Antibody mutations against a mite cystatin domain-containing protein

The starting design is an antibody Fv modelled against a cystatin domain-containing protein from Pyroglyphidae, the house dust mite family.

Target: MSKPKQQDDHSKVGPICGGIAPESAEIDPNVREMVKKFQPKVEQKFGRKFQRFEPIKIRTQLVAGTNYFVKCHIGGDDYVHLRIYEPLPCMSKQPELIAIHPEMKKLNDPLDYFE

Starting design: VH: EVQLQQSGADLVKPGASVKLSCTASGFTITNFLIHWVKQRPEQGLEWIGRILPKANYIKYDPKFQGKATITTDTSSNTAYLQLSSLTSEDTAVYYCASLGKNTAYGMGYWGQGTSVTVSS VL: DIQMTQSPASLSASVGETVTITCRASGNIYHRLAWYQQKQGKSPQLLVYSASSLADGVPSRFSGSGSGTQYSLKINSLQPEDFGSYYCQHLDTDLSTFGGGTKLEIK

Structure prediction before any mutation:
């Protein structure tokens, strides 16, 4: 049996080149659109349709690309936390939803690192 | 204690090359962006480029493409800046710098600088 | 590529005054900005990261603010040790750019 696929060096980049920035409510429209594209996957994870799916806060982290930690309002007093990796444009790769926090969140829950 | 220790001053002739070093202590450079910065006499700071050693991912400001070469040796915890085809415009102090583990979008650690003088 | 325009290029002020230095980016940089102080003959030192977060050991009379394309460093109650040069820097995953600098002279 031949060896499976080779990995690029970038796919094996480990942890963090710097710290995670403070929370901001100012979200790049392109980043907002990127996050909204993951709504179906997040709904599938929680087994429900959301009234809305609106990114309201974000933390970013420099890597080979950008890690985003995002708080999305989904209706009422319910929020979800997401981790999304956006590779550098020159890598010709699409953004990847890395993790969905398993707990439903509230407005004031801190947007901290999670696996 | 975190330190970036740079190599000593150089006096070089036009057309030559020079290789500057920046050795880290108190942290392992593998997982941190290492930046290089130029400052000509009585002028401002110019970003040259940076490297992420773990991925060997290097970016340069277009003005330094072909002039500067950034490399690392992770076994000695050292970053290098090589400058080629030196002219009087390359006379400057050169700094290495790094983002800190707990700082985002800010370089918390700076070397002491290396003075390069290109005498015509 | 983002261009950074820093103003003023030089500034004279008296001890006890409040001064403000500004940086304008050619596009939105989403708080990806730092401020540095450089005293003559020394390396730059980080004052503010992520536009508004004060680095460890920096006196509280320094503050950073702004959003979008406009960012400011404010120094309240200027002290004699605050003279020197100040730089903003935009940092991104791709490229980085410094502002042109501000030389602050104390009268």

Antibody residues are marked HC (heavy chain) or LC (light chain) and numbered sequentially along each chain; unmarked residues are the target's. All structures and effects described here are computed by a model, not measured.

CDR-H3 sits between a target loop and a strand. HC Thr103 makes a backbone hydrogen bond with Gly19, HC Ala104 rests on Ala21, and HC Tyr105 touches Ala21 and Leu62 while hydrogen bonding to Thr60. HC Phe32 meets Cys17, and HC Tyr57 meets Leu88. In the light chain, LC Asn28 hydrogen bonds to Glu26, LC Tyr30 lies against Glu26 and Asp28, LC Ser50 touches Pro22, and LC Thr93 covers Leu62 and Gly65. Each mutant is built on and compared with the working design, the best so far.

HC Leu99Met/Tyr105Trp, both in CDR-H3, is predicted to boost binding. HC Leu99 only grazes Cys17, whereas the flexible methionine reaches Gly18 and Leu62. The tryptophan keeps the Thr60 hydrogen bond and Leu62 contact but leaves Ala21. Elsewhere, HC Leu33 gains Leu62, HC Lys54 gains Pro15, and LC Ser50 loses Pro22. Fuller nonpolar cover of Leu62 may explain the gain. The pair becomes the working design.

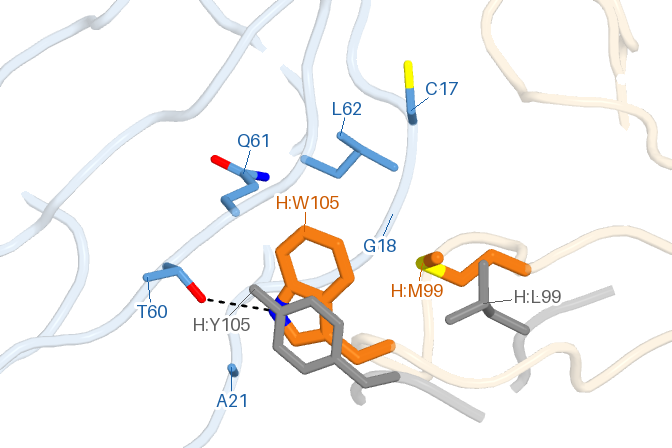
HC Leu99Met/Tyr105Trp near Gly18, Thr60 and Leu62, with old side chains gray, new ones orange and target residues blue. Here and below, any dashes link polar atoms that lie close in one sampled model; only those that persist from model to model count as bonds in the text.

With HC Gly100Ala/Trp105Met and LC His31Arg, computed binding goes down sharply. The mutant cannot be placed reliably, so its contacts are unknown. Methionine lacks the ring NH that tryptophan can offer Thr60, alanine may crowd the loop from Cys17 to Gly19, and arginine replaces a ring lying on Glu26. Any of these could be responsible.

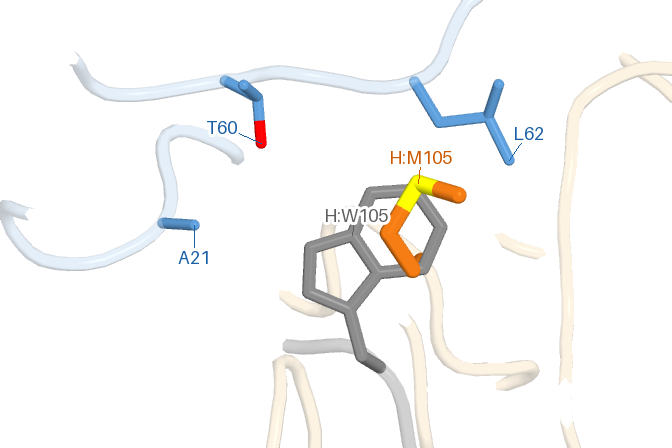
HC Trp105Met with Ala21, Thr60 and Leu62.

HC Leu33Ser with LC Tyr30Glu ranks far worse, and its position on the target is uncertain. Serine removes a nonpolar side chain from Cys17 and Leu62. Glutamate replaces a ring spanning Glu26, Ile27 and Asp28, and its negative charge may be repelled by that acidic stretch.

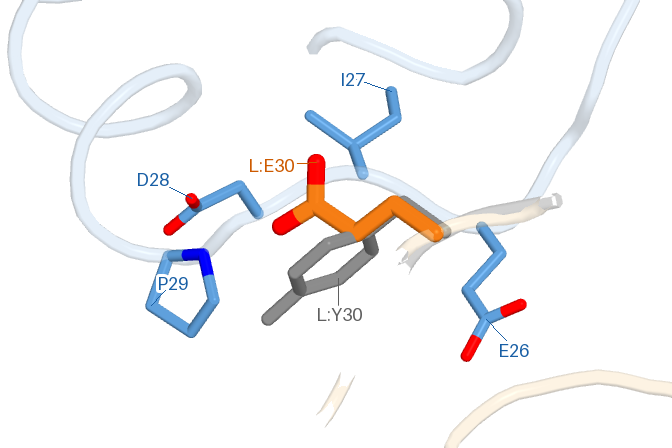
LC Tyr30Glu laid onto the earlier design's pose, beside Glu26, Ile27 and Asp28.

HC Leu52Tyr, in CDR-H2, is predicted to diminish binding. The ring keeps Ala64 and trades Pro15 for Leu88. HC Trp105 gains packing against Thr60, but HC Leu33 loses Cys17, HC Lys54 loses Pro15 and HC Met99 loses Gly18. In these surroundings, the larger side chain seems to ease the heavy chain away from the loop.

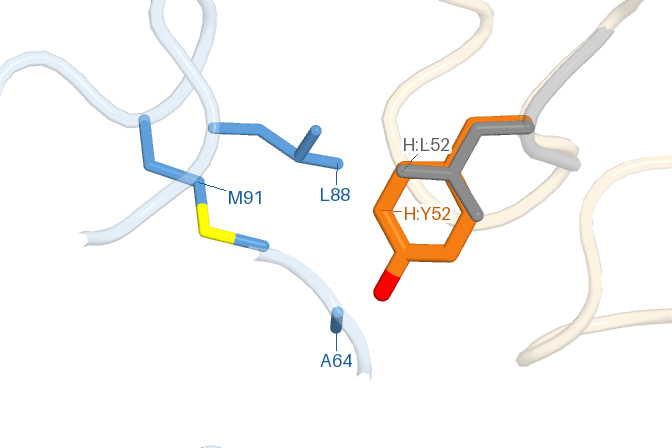
HC Leu52Tyr near Ala64, Leu88 and Met91, with the old binder laid onto the new pose.

For HC Asn31Met/Thr103Glu with LC Ser53Tyr, predicted binding is reduced. The methionine settles on Pro15, the glutamate keeps the backbone bond to Gly19, and the tyrosine reaches Met1 and Pro22. HC Lys101 also bonds to the Gly19 backbone, and LC Ser50 regains Pro22. These added contacts do not explain the decline.

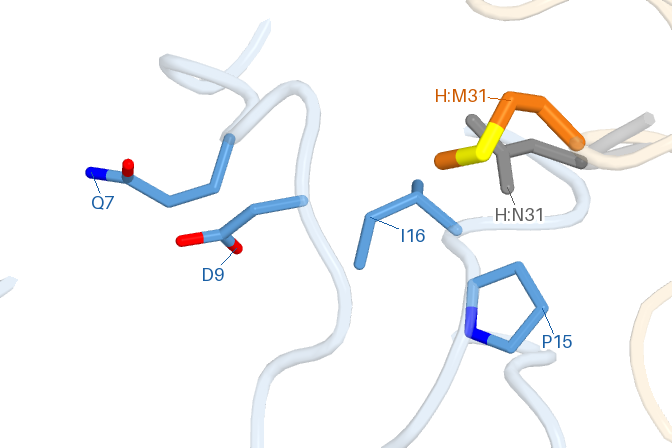
HC Asn31Met near Gln7, Asp9, Pro15 and Ile16.

HC Phe32Tyr, in CDR-H1, leaves predicted binding about the same. Either ring rests on Cys17, and the added hydroxyl shows no hydrogen bond to the target. A backbone bond between HC Lys101 and Gly19 appears without evident benefit. The working design stays as it is.

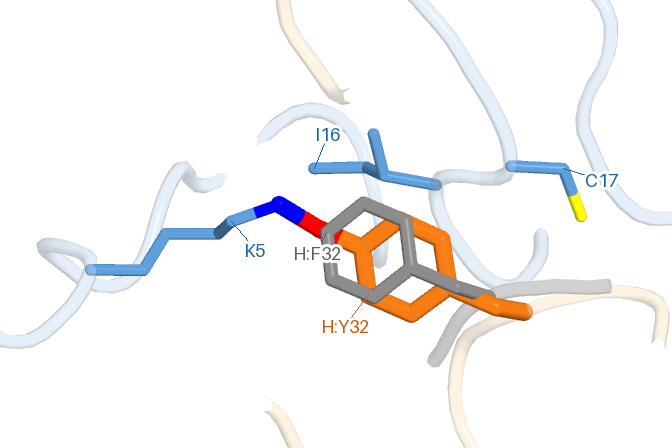
HC Phe32Tyr with Lys5, Ile16 and Cys17.

HC Phe32Tyr/Leu33Val/Ala55Val ranks better. HC Tyr32 now only skims Ile16 and Cys17, the shorter HC Val33 keeps Cys17 but gives up Leu62, and HC Val55 brushes Leu88, where alanine had no steady contact. The tyrosine was neutral alone, which points toward the valines or the combination, although the contacts offer no clear reason. All three mutations are carried forward.

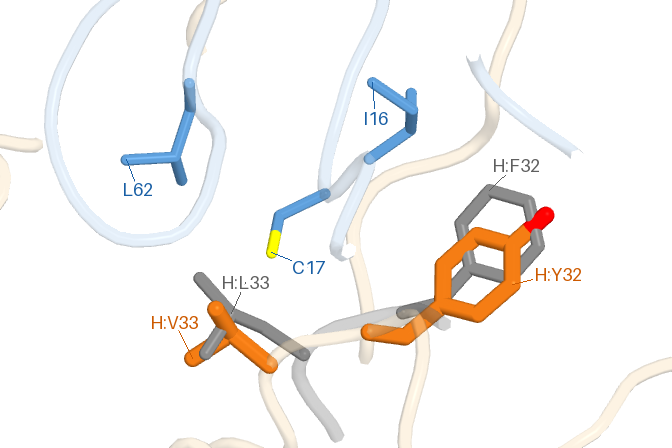
HC Phe32Tyr/Leu33Val beside Ile16, Cys17 and Leu62.

HC Tyr32Ile/Leu52Asn is predicted to diminish binding greatly, and no dependable pose emerges. HC Leu52 lies against Cys17 and Ala64, a nonpolar surface that probably suits an amide poorly. Losing the ring at HC position 32 could also unsettle CDR-H1.

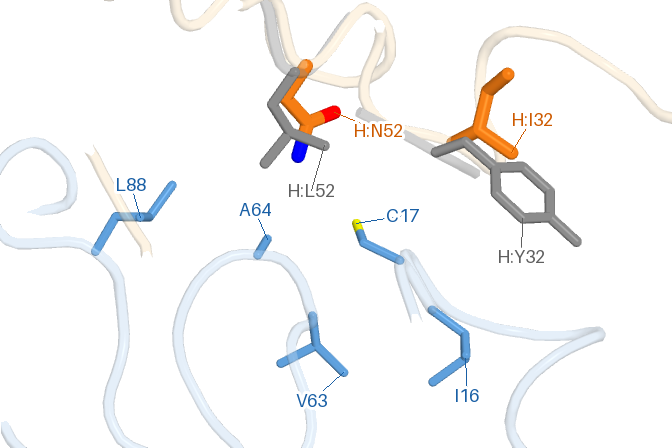
HC Tyr32Ile/Leu52Asn laid onto the earlier design's pose, near Ile16, Cys17, Ala64 and Leu88.

Computed binding for HC Met99Leu with LC Thr93Ile goes down. The restored leucine keeps Gly18 and Leu62 and adds Cys17, while the isoleucine in CDR-L3 extends from Leu62 to Gly65 and Leu88. The contact changes alone would not suggest a loss; perhaps these branched side chains fit less comfortably around Leu62.

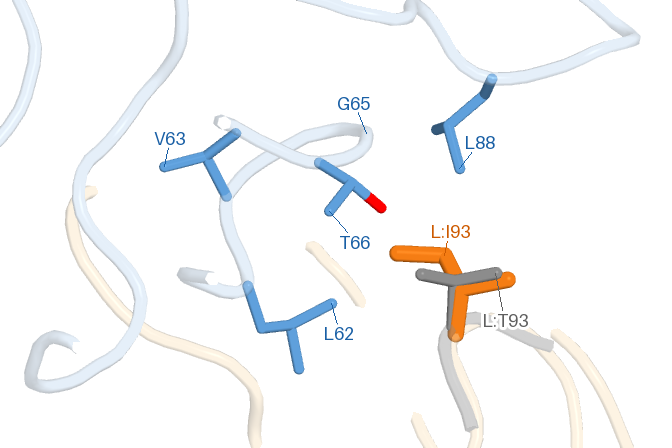
LC Thr93Ile among Leu62, Gly65, Thr66 and Leu88.

LC His31Tyr, in CDR-L1, ranks worse. Histidine lies against Glu26, while tyrosine contacts Ser24 instead. The smaller, more polar ring appears to be the better partner for the acidic side chain.

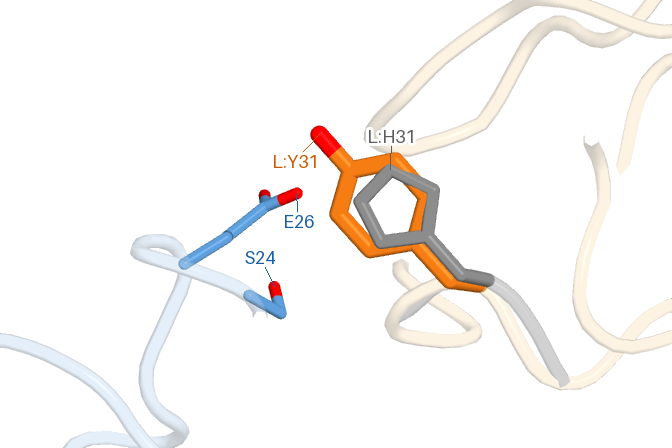
LC His31Tyr with Ser24 and Glu26.

With LC Ser50Gly/Asp94Asn, predicted binding is reduced. Glycine gives up the CDR-L2 contact with Pro22, and asparagine loses the aspartate's faint touch on Leu88. HC Ala104 picks up Ile20 and LC Thr93 picks up Leu88, apparently without making up the difference.

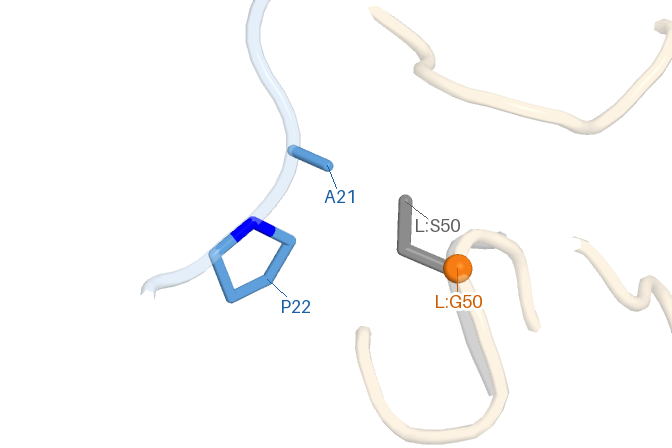
LC Ser50Gly next to Ala21 and Pro22.

LC Tyr30Lys sends computed binding far down. Tyrosine lies along Glu26, Ile27 and Asp28, but lysine scarcely reaches Asp28; the only gain is HC Ala104 touching Ile20. A positive charge might seem a natural match for this acidic stretch, yet this isolated mutation suggests that the ring's broad, flat surface matters more.

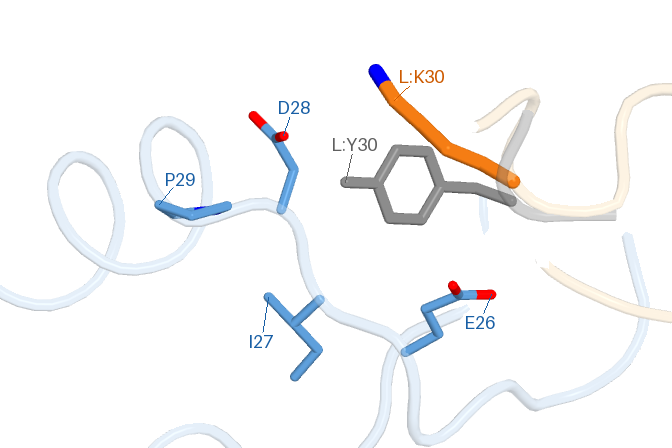
LC Tyr30Lys alongside Glu26, Ile27, Asp28 and Pro29.

HC Leu52Tyr, now on the background containing HC Tyr32, Val33 and Val55, is predicted to boost binding greatly. Leucine touches Cys17 and Ala64, whereas the ring spans Leu62, Ala64 and Leu88. HC Trp105 again gains packing against Thr60, and this time the neighbors keep their loop contacts. One plausible reason for the reversal is that shortening HC Leu33 to valine leaves room for the ring at Leu62, though all three background changes came together. This mutant becomes the working design.

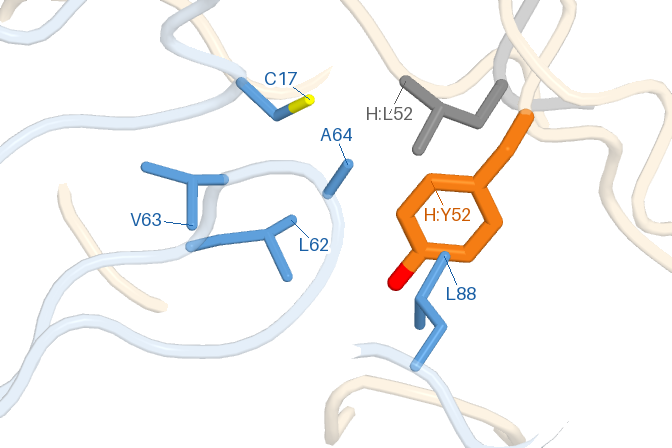
HC Leu52Tyr with Cys17, Leu62, Ala64 and Leu88.

HC Val55Lys with LC Thr93Gly ranks much worse. Valine lightly touches Leu88, Cys90 and Met91, while lysine finds no steady partner. Glycine keeps only glancing contact with Leu62 and Leu88. HC Tyr57 gains Met91, and LC Ser50 loses Pro22. Both mutations thin the cover over nonpolar target surface, which likely contributes to the drop.

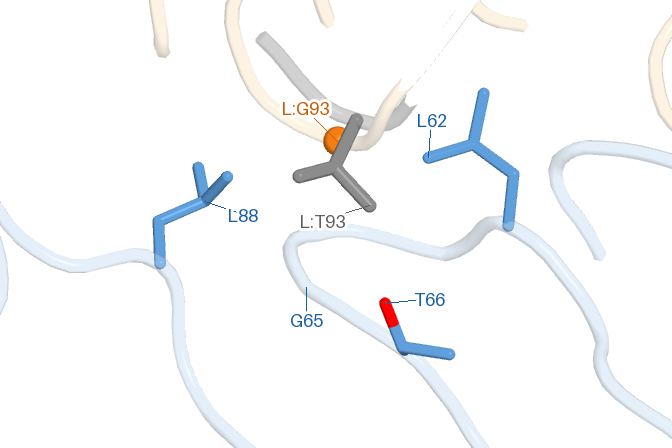
LC Thr93Gly near Leu62, Gly65, Thr66 and Leu88.

For HC Ala104Phe with LC Tyr30Ser/Ser50Trp, predicted binding is heavily reduced, and the model gives no trustworthy placement. Large rings replace small residues that sit against Gly19, Ala21 and Pro22, so crowding is possible. However, losing the LC Tyr30 ring could be enough, judging by the lysine mutant.

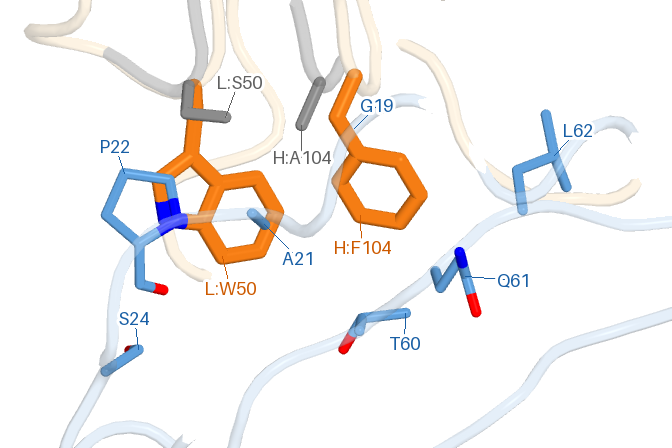
HC Ala104Phe and LC Ser50Trp around Gly19, Ala21, Pro22 and Leu62.

HC Asn31Leu with LC Ser50Met/Thr93Asn is predicted to diminish binding. The backbone hydrogen bond from HC position 31 to Cys17 disappears, leaving leucine loosely beside that loop. Methionine adds Ala21 to the Pro22 contact, but HC Ala104 loses Gly19. The new asparagine swaps Leu62 packing for a hydrogen bond to Thr66. The gains seem not to offset the looser hold on the loop and Leu62.

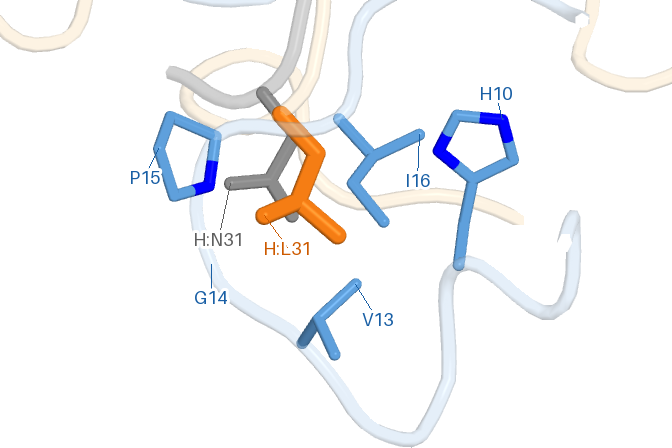
HC Asn31Leu near His10, Val13, Pro15 and Ile16.

HC Tyr57Arg, in CDR-H2, ranks worse. Arginine still contacts Leu88 and Cys90, and LC Thr93 gains Gly65. However, LC Tyr30 loses Ile27, LC His31 loses a hydrogen bond to Ser24, and LC Ser50 loses Pro22. Replacing the ring with a charged chain may tilt the Fv enough to loosen the light chain.

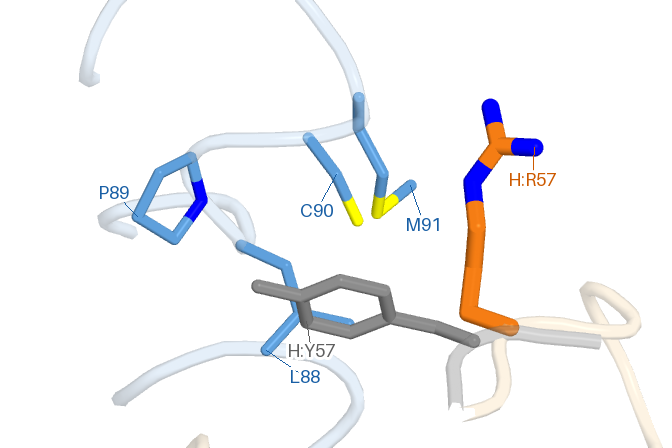
HC Tyr57Arg beside Leu88, Pro89, Cys90 and Met91.

The best design overall carries HC Phe32Tyr/Leu33Val/Leu52Tyr/Ala55Val/Leu99Met/Tyr105Trp and the original light chain. It ranks far better than the start, with a confidently predicted interface.

Final design: VH: EVQLQQSGADLVKPGASVKLSCTASGFTITNYVIHWVKQRPEQGLEWIGRIYPKVNYIKYDPKFQGKATITTDTSSNTAYLQLSSLTSEDTAVYYCASMGKNTAWGMGYWGQGTSVTVSS VL: DIQMTQSPASLSASVGETVTITCRASGNIYHRLAWYQQKQGKSPQLLVYSASSLADGVPSRFSGSGSGTQYSLKINSLQPEDFGSYYCQHLDTDLSTFGGGTKLEIK

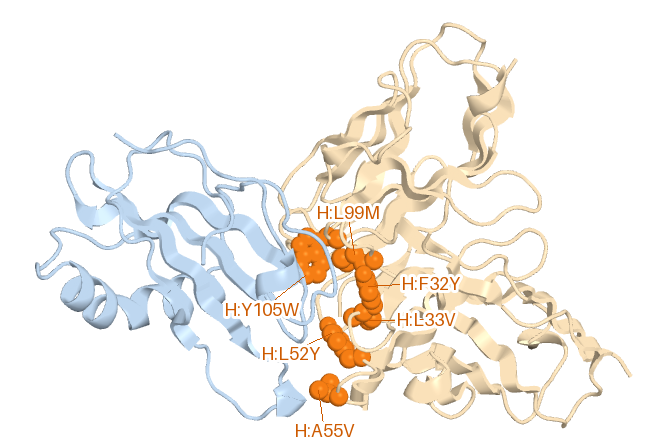
The final complex, with the target pale blue, the binder pale orange and the side chains that differ from the start as orange spheres.

The predictions favor a well-fitted nonpolar center around Leu62, Ala64 and Leu88. HC Tyr52, HC Met99, HC Trp105 and LC Thr93 surround Leu62, with the tryptophan also hydrogen bonding to Thr60, and HC Tyr57 supplies a ring against Leu88 and Cys90. The ring at HC position 52 is favored only on the background that includes the smaller HC Val33, so these neighbors are best considered together.

Along the loop from Cys17 to Pro22, the favored arrangement uses backbone hydrogen bonds from HC Asn31 and HC Thr103, with small side chains at HC Val33, HC Ala104 and LC Ser50. The acidic stretch at Glu26 and Asp28 is best served by the LC Tyr30 ring, supported by LC Asn28, LC His31 and a backbone hydrogen bond from framework residue LC Gly68.

The predictions argue against replacing LC Tyr30 or HC Tyr57 with charged side chains, and against tyrosine at LC position 31. Evidence from combined mutations also cautions against polar or charged replacements at HC positions 33, 52 and 55, and against added bulk beside the Cys17 to Pro22 loop. Extra contacts alone are a poor guide to computed binding on this target.